Antibody Fv design against a gpW family protein

The site on this gpW family protein from Candidatus Vondammii sp. HM_W22 posed a problem of mixed chemistry. Its mostly helical surface set aliphatic patches beside a lysine, aspartates and small hydroxyl side chains, so a binder had to cover the greasy parts without stranding the polar ones. All structures and binding outcomes here were computed, and none was measured in an assay.

Target sequence: MDCTTRLAEAKTALHNLQMGESIVNVSYNGRLTTYTPADIDKLSAYISRLGVECDESSTGSGRRGAIMFRG

Starting Fv: VH: EVQLVQSGAEVKKPGASVKVSCKASGYTFTSYFIYWVRQAPGQGLEWIGEIVTSNGKTNFNEKFKSRATLTVDTSTSTAYLELSSLRSEDTAVYYCARGQLMRYWGQGTLVTVSS VL: DIQMTQSPSSLSASVGDRVTITCKASQNVYNLLAWFQQKPGKAPKGLIYSASRLQSGVPSRFSGSGSGTDFTLTISSLQPEDFATYYCQQNLYLSLTFGQGTKVEIK

Folding the sequences together gives this model.
């Protein structure tokens, strides 16, 4: 899953928690991470880090295709 | 270098539609969101929507959701905004911007809606 | 819907002045607050992201602070090229919003 798709998913999940969802799921490395309203700070931090990563990672080796991510 | 080059100014009548293009170069097009923002004369910035360029998923400001369409053509690295049922208050400069941090912006496209 | 309210709406200042602009969010936006500069006839330019981090190439006289709902952009020593309109922006929620802008004019 590419970086921008993951970022869009995470932002949608945060929106759903703010709108009253009891739990939301976010994909990461092919696994689902479950967030609850108690985890909003963690999800917000993830969105912040991922936003910077997505904006920086595509300028690496100059290859078309998948976003390079944590190696 | 990263560039976003937008289509030229448009003059439209109320009720018409307009389609603004944003051609990207200097980077991997499918690696970044494209955001669309407008600015009416003498006014602030107003977000219209965003598109995930790798899969076409969109998210809109509720104000525009019924009238705006965002698309991409990955073969030409071009994003499009189409706004229908134009009104005079849609007169604005329309910008595209790349990425979550919106570091790179197109030059803007003036759309004038007048009778 | 998240409202972003800037203060002041405009200000006049001289070269060398310390300038402070505030931005209030109607609900918690954590640190996902950015600041943009815009000059007439130009596209906006990013200054600050994640509340306090400088965008590449932005002079160190610009700084951002705050978290949650209250945020501040500071220009420590105003330069002639800093006369512009400044916008805060939240990009945490699906409904991205900008503040109404603060115009910084020459005195």
């Amino acid at each position: 899953m590419d970086c921008t798709t993951r970022l869009a998913e995470a932002k949608t999940a945060l929106h759903n928690l703010q709108m009253g969802e009891s739990i939301v799921n976010v994909s990461y490395n092919g696994r689902l991470t479950t967030y609850t309203p108690a985890d909003i700070d963690k999800l917000s931090a993830y969105i912040s880090r991922l936003g910077v990563e997505c904006d920086e990672s595509s300028t690496g080796s100059g290859r078309r295709g998948a976003i390079m991510f944590r190696g | 270098e990263v560039q976003l080059v937008q289509s030229g100014a448009e003059v439209k009548k109320p009720g018409a539609s307009v389609k603004v293009s944003c051609k990207a170069s200097g980077y991997t097009f499918t690696s970044y969101f494209i955001y669309w923002v407008r600015q009416a004369p003498g006014q602030g910035l107003e977000w219209i929507g965003e598109i995930v360029t790798s899969n076409g998923k969109t998210n809109f400001n509720e104000k525009f959701k019924s009238r705006a369409t965002l698309t991409v053509d990955t073969s030409t690295s071009t994003a499009y905004l189409e706004l229908s049922s134009l009104r005079s208050e849609d007169t604005a400069v329309y910008y595209c911007a790349r990425g979550q941090l919106m570091r790179y912006w197109g030059q803007g496209t003036l759309v004038t809606v007048s009778s | 819907d998240i409202q972003m309210t800037q203060s002041p709406s405009s200000l006049s200042a001289s070269v060398g002045d310390r300038v402070t602009i505030t931005c209030k969010a109607s609900q918690n936006v954590y640190n996902l607050l950015a600041w943009f500069q815009q000059k007439p006839g130009k596209a906006p330019k990013g200054l600050i992201y994640s509340a306090s981090r400088l965008q590449s190439g932005v002079p160190s006289r610009f700084s951002g602070s705050g978290s949650g709902t209250d945020f501040t952009l500071t220009i420590s020593s105003l330069q002639p090229e800093d006369f512009a309109t400044y916008y805060c922006q939240q990009n945490l929620y699906l409904s991205l919003t900008f503040g109404q802008g603060t115009k910084v004019e020459i005195k």

Binder residues are marked HC (heavy chain) or LC (light chain) and numbered sequentially along each chain; unmarked residues are the target's. Each step edited the template, the best design so far, and was compared with it.

Step 1 made LC Asn31His/Asn91Ser. LC Asn31 grazed Ser48, and LC Asn91 hydrogen-bonded to Lys11. With these edits, binding was predicted to be poorer. No reliable pose emerged, though the shorter serine may have failed to reach the lysine.

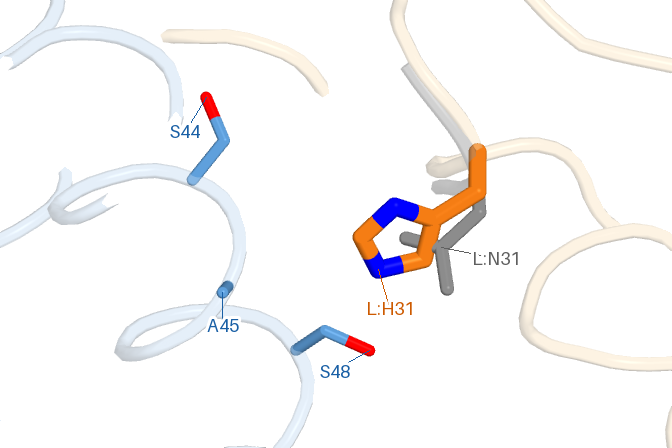
LC Asn31His overlaid on the template pose, with the old side chain gray, the new one orange, and target Ser44, Ala45 and Ser48 blue. Throughout, dashed lines are the polar contacts of just the one model drawn; only those that persist from model to model count as bonds in the text.

Step 2 combined HC Gln100His with LC Leu32Ala. The glutamine lay against Leu7 and Gly51 and hydrogen-bonded to Lys11 and, through its backbone, Asp55; the leucine covered Ile47 and Ser48. Predicted affinity went down. The pose was uncertain, but alanine would plausibly have left Ile47 uncovered.

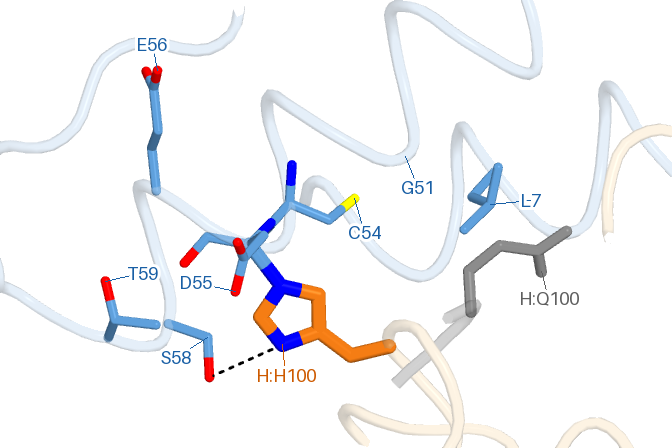
HC Gln100His with target Leu7, Gly51 and Asp55.

Step 3 paired HC Ser31Met, at a residue skimming Thr4, Cys54 and Ser58, with LC Leu32Trp, over Ile47 and Ser48. Modeling suggested that the binder lost affinity. It could not be placed with confidence; tryptophan may have been too bulky against the helix.

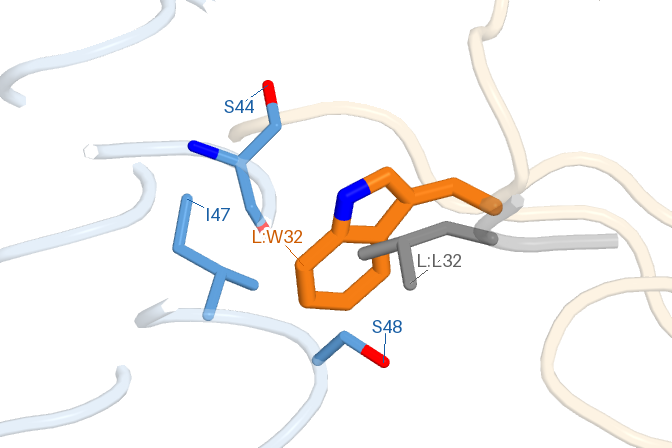
LC Leu32Trp overlaid on the template pose near Ser44, Ile47 and Ser48.

Step 4 made HC Thr28Glu/Gln100Leu. The threonine brushed Arg63, while the glutamine bridged Leu7, Gly51, Lys11 and Asp55. Carrying these edits, the binder was impaired in predicted binding. No dependable pose was found. Leucine may have given up the Lys11 bond without enough packing in return.

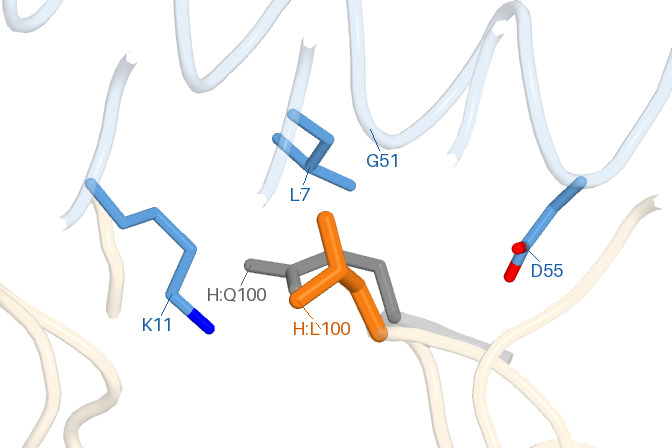
HC Gln100Leu overlaid on the template pose near Leu7, Lys11, Gly51 and Asp55.

Step 5 combined HC Gln100Tyr with LC Leu32Ile, again changing the residues over Leu7 and Gly51 and over Ile47 and Ser48. Binding was predicted to be far better, and this became the template. Tyrosine kept the Leu7 and Gly51 packing and the backbone bond to Asp55, while isoleucine rested on Ser48. Lys11 lost its bond to HC 100 and its salt bridge to HC Glu50, but gained bonds to the backbones of LC Asn91 and LC Tyr93. A broad ring may have suited the flat patch that glycine leaves on a helix, though neither edit was tested alone.

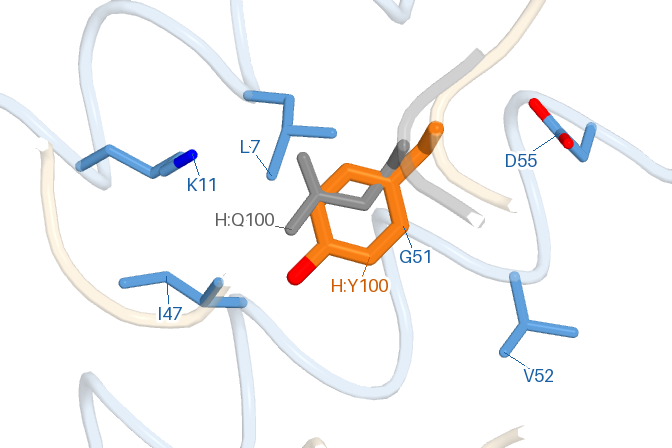
HC Gln100Tyr with Leu7, Lys11, Gly51 and Asp55.

Step 6 made HC Glu50Gln/Leu101Val. The glutamate now only grazed Lys11; the leucine packed against Asp55 and bonded to it through the backbone. Computed affinity fell. Glutamine made no lasting contact, and valine kept only the backbone bond. Lost packing or lost long-range attraction to Lys11 could have been responsible.

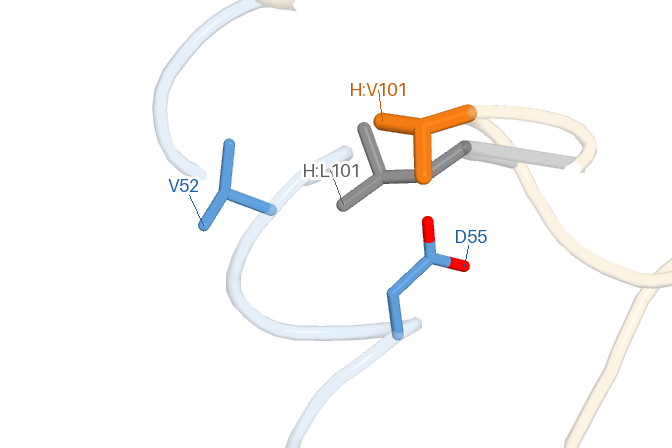
HC Leu101Val with Val52 and Asp55.

Step 7 paired HC Phe33Val with LC Asn31Asp. The phenylalanine covered Thr4, Leu7 and Ala8, and the asparagine by now hydrogen-bonded to Ser48. Modeling suggested a gain in affinity, and both edits were carried forward. Valine touched only Thr4, and aspartate kept the Ser48 bond. A carboxylate may have been a stronger acceptor for that hydroxyl, but the contacts did not explain the gain.

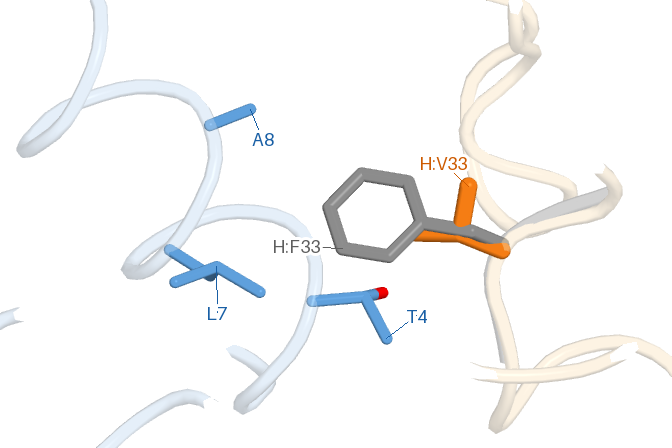
HC Phe33Val with Thr4, Leu7 and Ala8.

Step 8 made LC Asp31Asn/Leu94Phe. The aspartate bonded to Ser48, and the leucine lay across Lys11, Thr12 and His15. With this pair, the binder was severely impaired in predicted binding. Asparagine only brushed Ser48, and phenylalanine kept only His15. Lys11 regained its salt bridge to HC Glu50 but lost the LC Asn91 backbone bond, suggesting that it was better held by the light-chain loop.

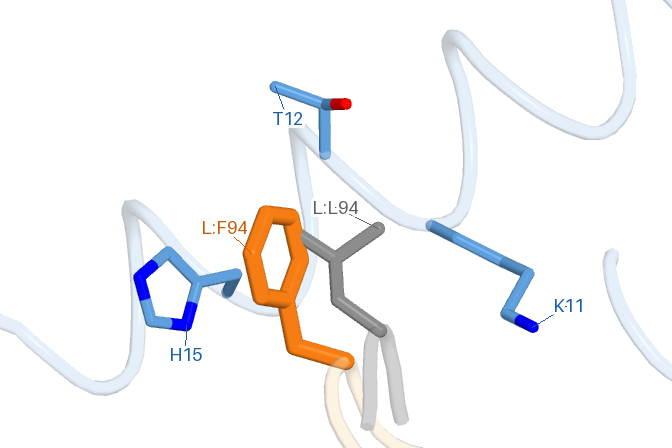
LC Leu94Phe with Lys11, Thr12 and His15.

Step 9 combined HC Val52Leu, at a residue resting on Thr4, with LC Gln27Tyr, at the fringe near Gln18. Binding was predicted to be comparable, so the template stayed. Leucine reached Thr5 and Ala8 as well, while tyrosine remained marginal. Extra coverage at this edge apparently added little.

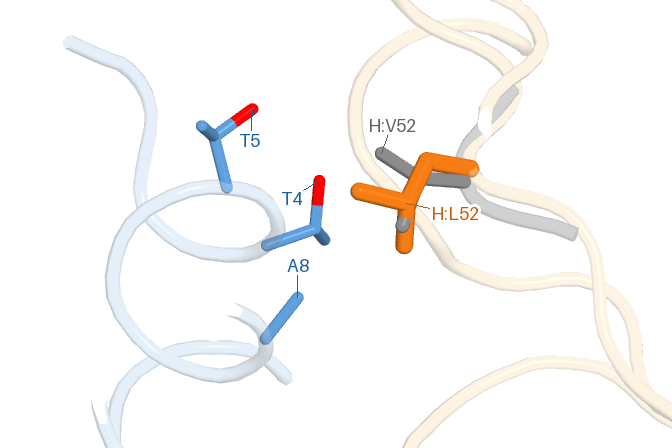
HC Val52Leu with Thr4, Thr5 and Ala8.

Step 10 paired HC Leu101Asp with LC Tyr30Trp. The leucine sat against Asp55; the tyrosine hydrogen-bonded to Asp41 and packed on it and Ser44. Predicted affinity dropped sharply. No trustworthy pose resulted, but a carboxylate beside Asp55 would likely be repelled, and tryptophan lacks the phenolic hydroxyl.

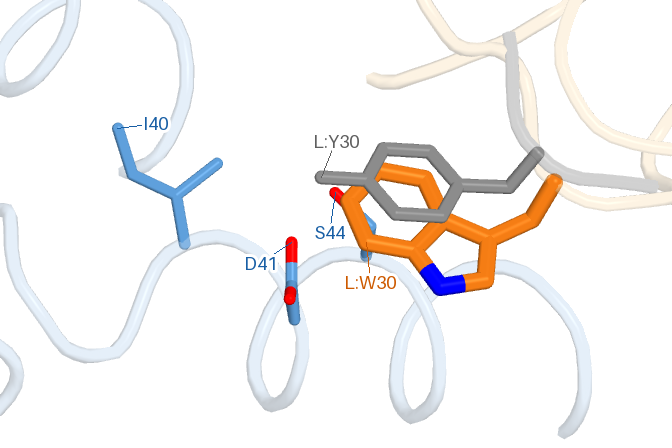
LC Tyr30Trp overlaid on the template pose near Ile40, Asp41 and Ser44.

Step 11 made HC Asn55Leu/Gly99Leu. The asparagine hydrogen-bonded to Thr5, and the glycine lay just within reach of Asp55. Modeling suggested a large loss of affinity. The complex was not confidently modeled. A leucine side chain could not replace the Thr5 bond, and bulk in place of glycine may have distorted CDR-H3.

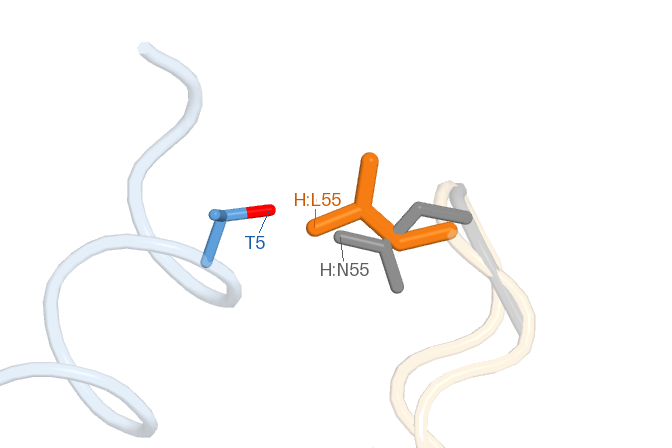
HC Asn55Leu overlaid on the template pose near Thr5.

Step 12 made HC Thr30Ile/Tyr32Met. The threonine skimmed Asp2 and Thr4, and the tyrosine packed against Asp55. Carrying these edits, the binder was expected to bind far more weakly. Isoleucine had no stable contact, and methionine shifted to Ser58. New contacts from HC Ser31 to Asp2 and HC Arg98 to the Ser58 backbone apparently did not make up for losing the ring on Asp55.

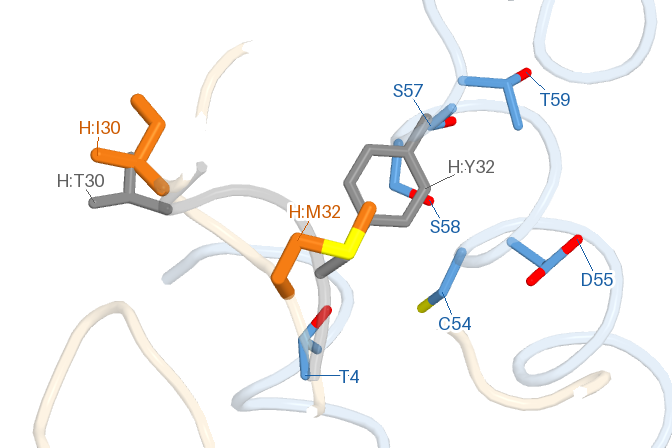
HC Thr30Ile/Tyr32Met with Thr4, Asp55 and Ser58.

Step 13 made LC Gln27Ser/Asn91Tyr. The glutamine grazed Gln18, while the asparagine held Lys11 through both side chain and backbone. Binding was predicted to be far poorer. Serine lost steady contact, and tyrosine kept only the backbone bond. Since LC 27 was peripheral, losing the amide's bond to Lys11 seemed the likelier cause.

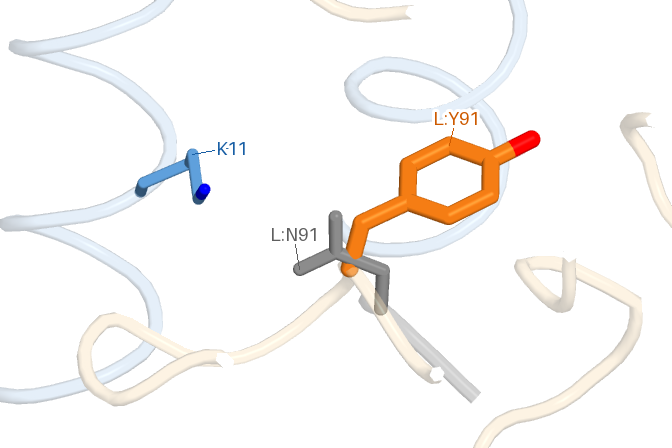
LC Asn91Tyr with Lys11.

Step 14 made HC Ser31Arg/Leu101Ile. The serine lightly touched Thr4, Cys54 and Thr59, and the leucine leaned on Asp55. Computed affinity declined. Arginine only skimmed Thr4, Cys54 and Ser57. Isoleucine, like valine, kept just the backbone bond, hinting that beta-branching fitted poorly here.

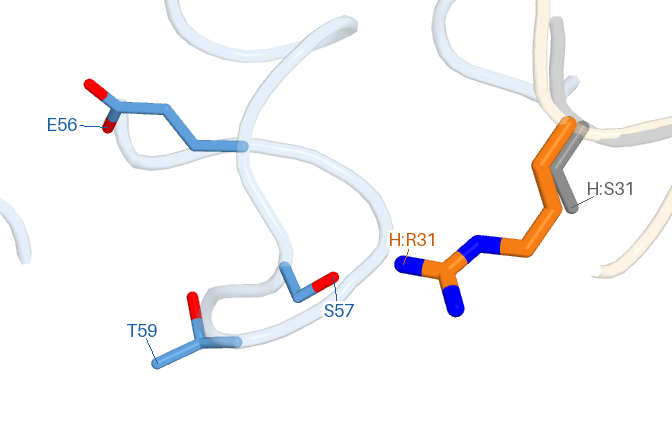
HC Ser31Arg with Glu56, Ser57 and Thr59.

Step 15 paired HC Met102Phe, at a residue barely reaching Asp55, with LC Ile32Gln, over Ser48. Modeling suggested that the binder roughly retained its affinity, and the template stayed. Phenylalanine remained marginal, while glutamine packed against Ser48 and added a hydrogen bond. The cost of dehydrating the amide may have offset that bond.

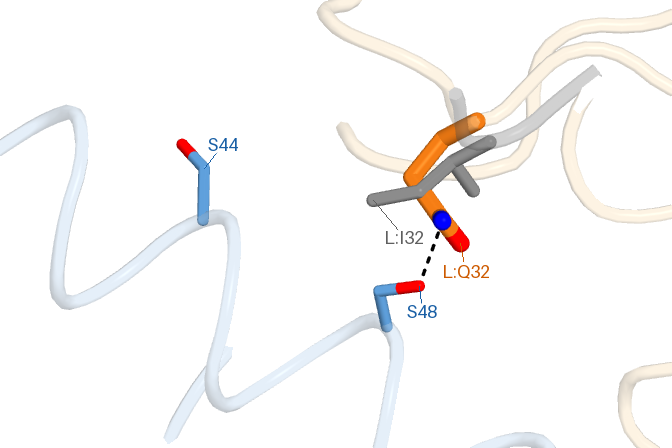
LC Ile32Gln with Ser44 and Ser48.

Step 16 combined HC Tyr100His with LC Tyr30Lys. The first tyrosine covered Leu7 and Gly51, and the second engaged Asp41 and Ser44. With both replaced, the binder was greatly impaired in predicted binding. No convincing pose remained. Histidine may have been too small and polar for its patch, and lysine, despite a charge complementary to Asp41, offered no ring for packing.

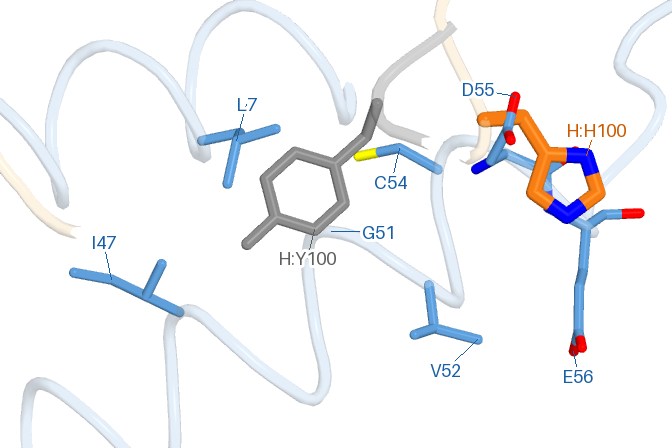
HC Tyr100His overlaid on the template pose near Leu7, Gly51 and Asp55.

Step 17 made HC Tyr32His/Leu101Tyr. Both old residues packed against Asp55, and the leucine also bonded to it through the backbone. Binding was predicted to be better, and this became the template. Histidine kept the packing, tyrosine kept only the backbone bond, and LC Ile32 gained contact with Ile47. Slightly closer seating was possible, but the cause was unclear; since this tyrosine also lacked Asp55 packing, that loss alone could not explain the valine and isoleucine results.

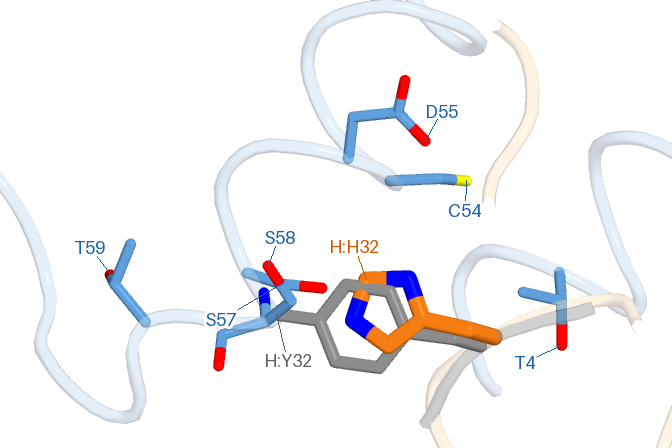
HC Tyr32His with Thr4, Cys54, Asp55 and Ser58.

That design was the best overall, with a confidently modeled interface and far better predicted binding than the start. It carried HC Tyr32His/Phe33Val/Gln100Tyr/Leu101Tyr and LC Asn31Asp/Leu32Ile.

Final Fv: VH: EVQLVQSGAEVKKPGASVKVSCKASGYTFTSHVIYWVRQAPGQGLEWIGEIVTSNGKTNFNEKFKSRATLTVDTSTSTAYLELSSLRSEDTAVYYCARGYYMRYWGQGTLVTVSS VL: DIQMTQSPSSLSASVGDRVTITCKASQNVYDILAWFQQKPGKAPKGLIYSASRLQSGVPSRFSGSGSGTDFTLTISSLQPEDFATYYCQQNLYLSLTFGQGTKVEIK

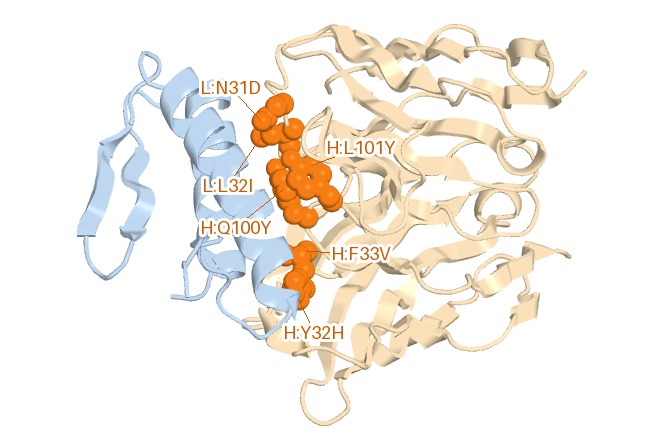
The final complex, with the target pale blue, the binder pale orange and side chains changed from the start as orange spheres.

Because edits came in pairs, the preferences at single positions remained inferences. The predictions favored tyrosine at HC 100 over Leu7 and Gly51, backbone bonds from HC 100 and HC 101 to Asp55, tyrosine at HC 101, and a ring at HC 32. They favored holding Lys11 with LC Asn91 and LC Leu94, alongside LC Leu92 on Leu14, Ser44 and Ile47. The polar sites were served by LC Tyr30 at Asp41, LC Asp31 at Ser48, and HC Ser54 and HC Asn55 at Thr5. Valine sufficed at HC 33, and a medium side chain, isoleucine or glutamine, suited LC 32.

The predictions disfavored designs with histidine or leucine at HC 100, acidic or beta-branched residues at HC 101, very small or very large residues at LC 32, bulk at HC 99 or LC 94, or replacements for LC Tyr30, LC Asn91 or HC Asn55. Added contacts, or a restored salt bridge to Lys11, did not in themselves signal stronger predicted binding.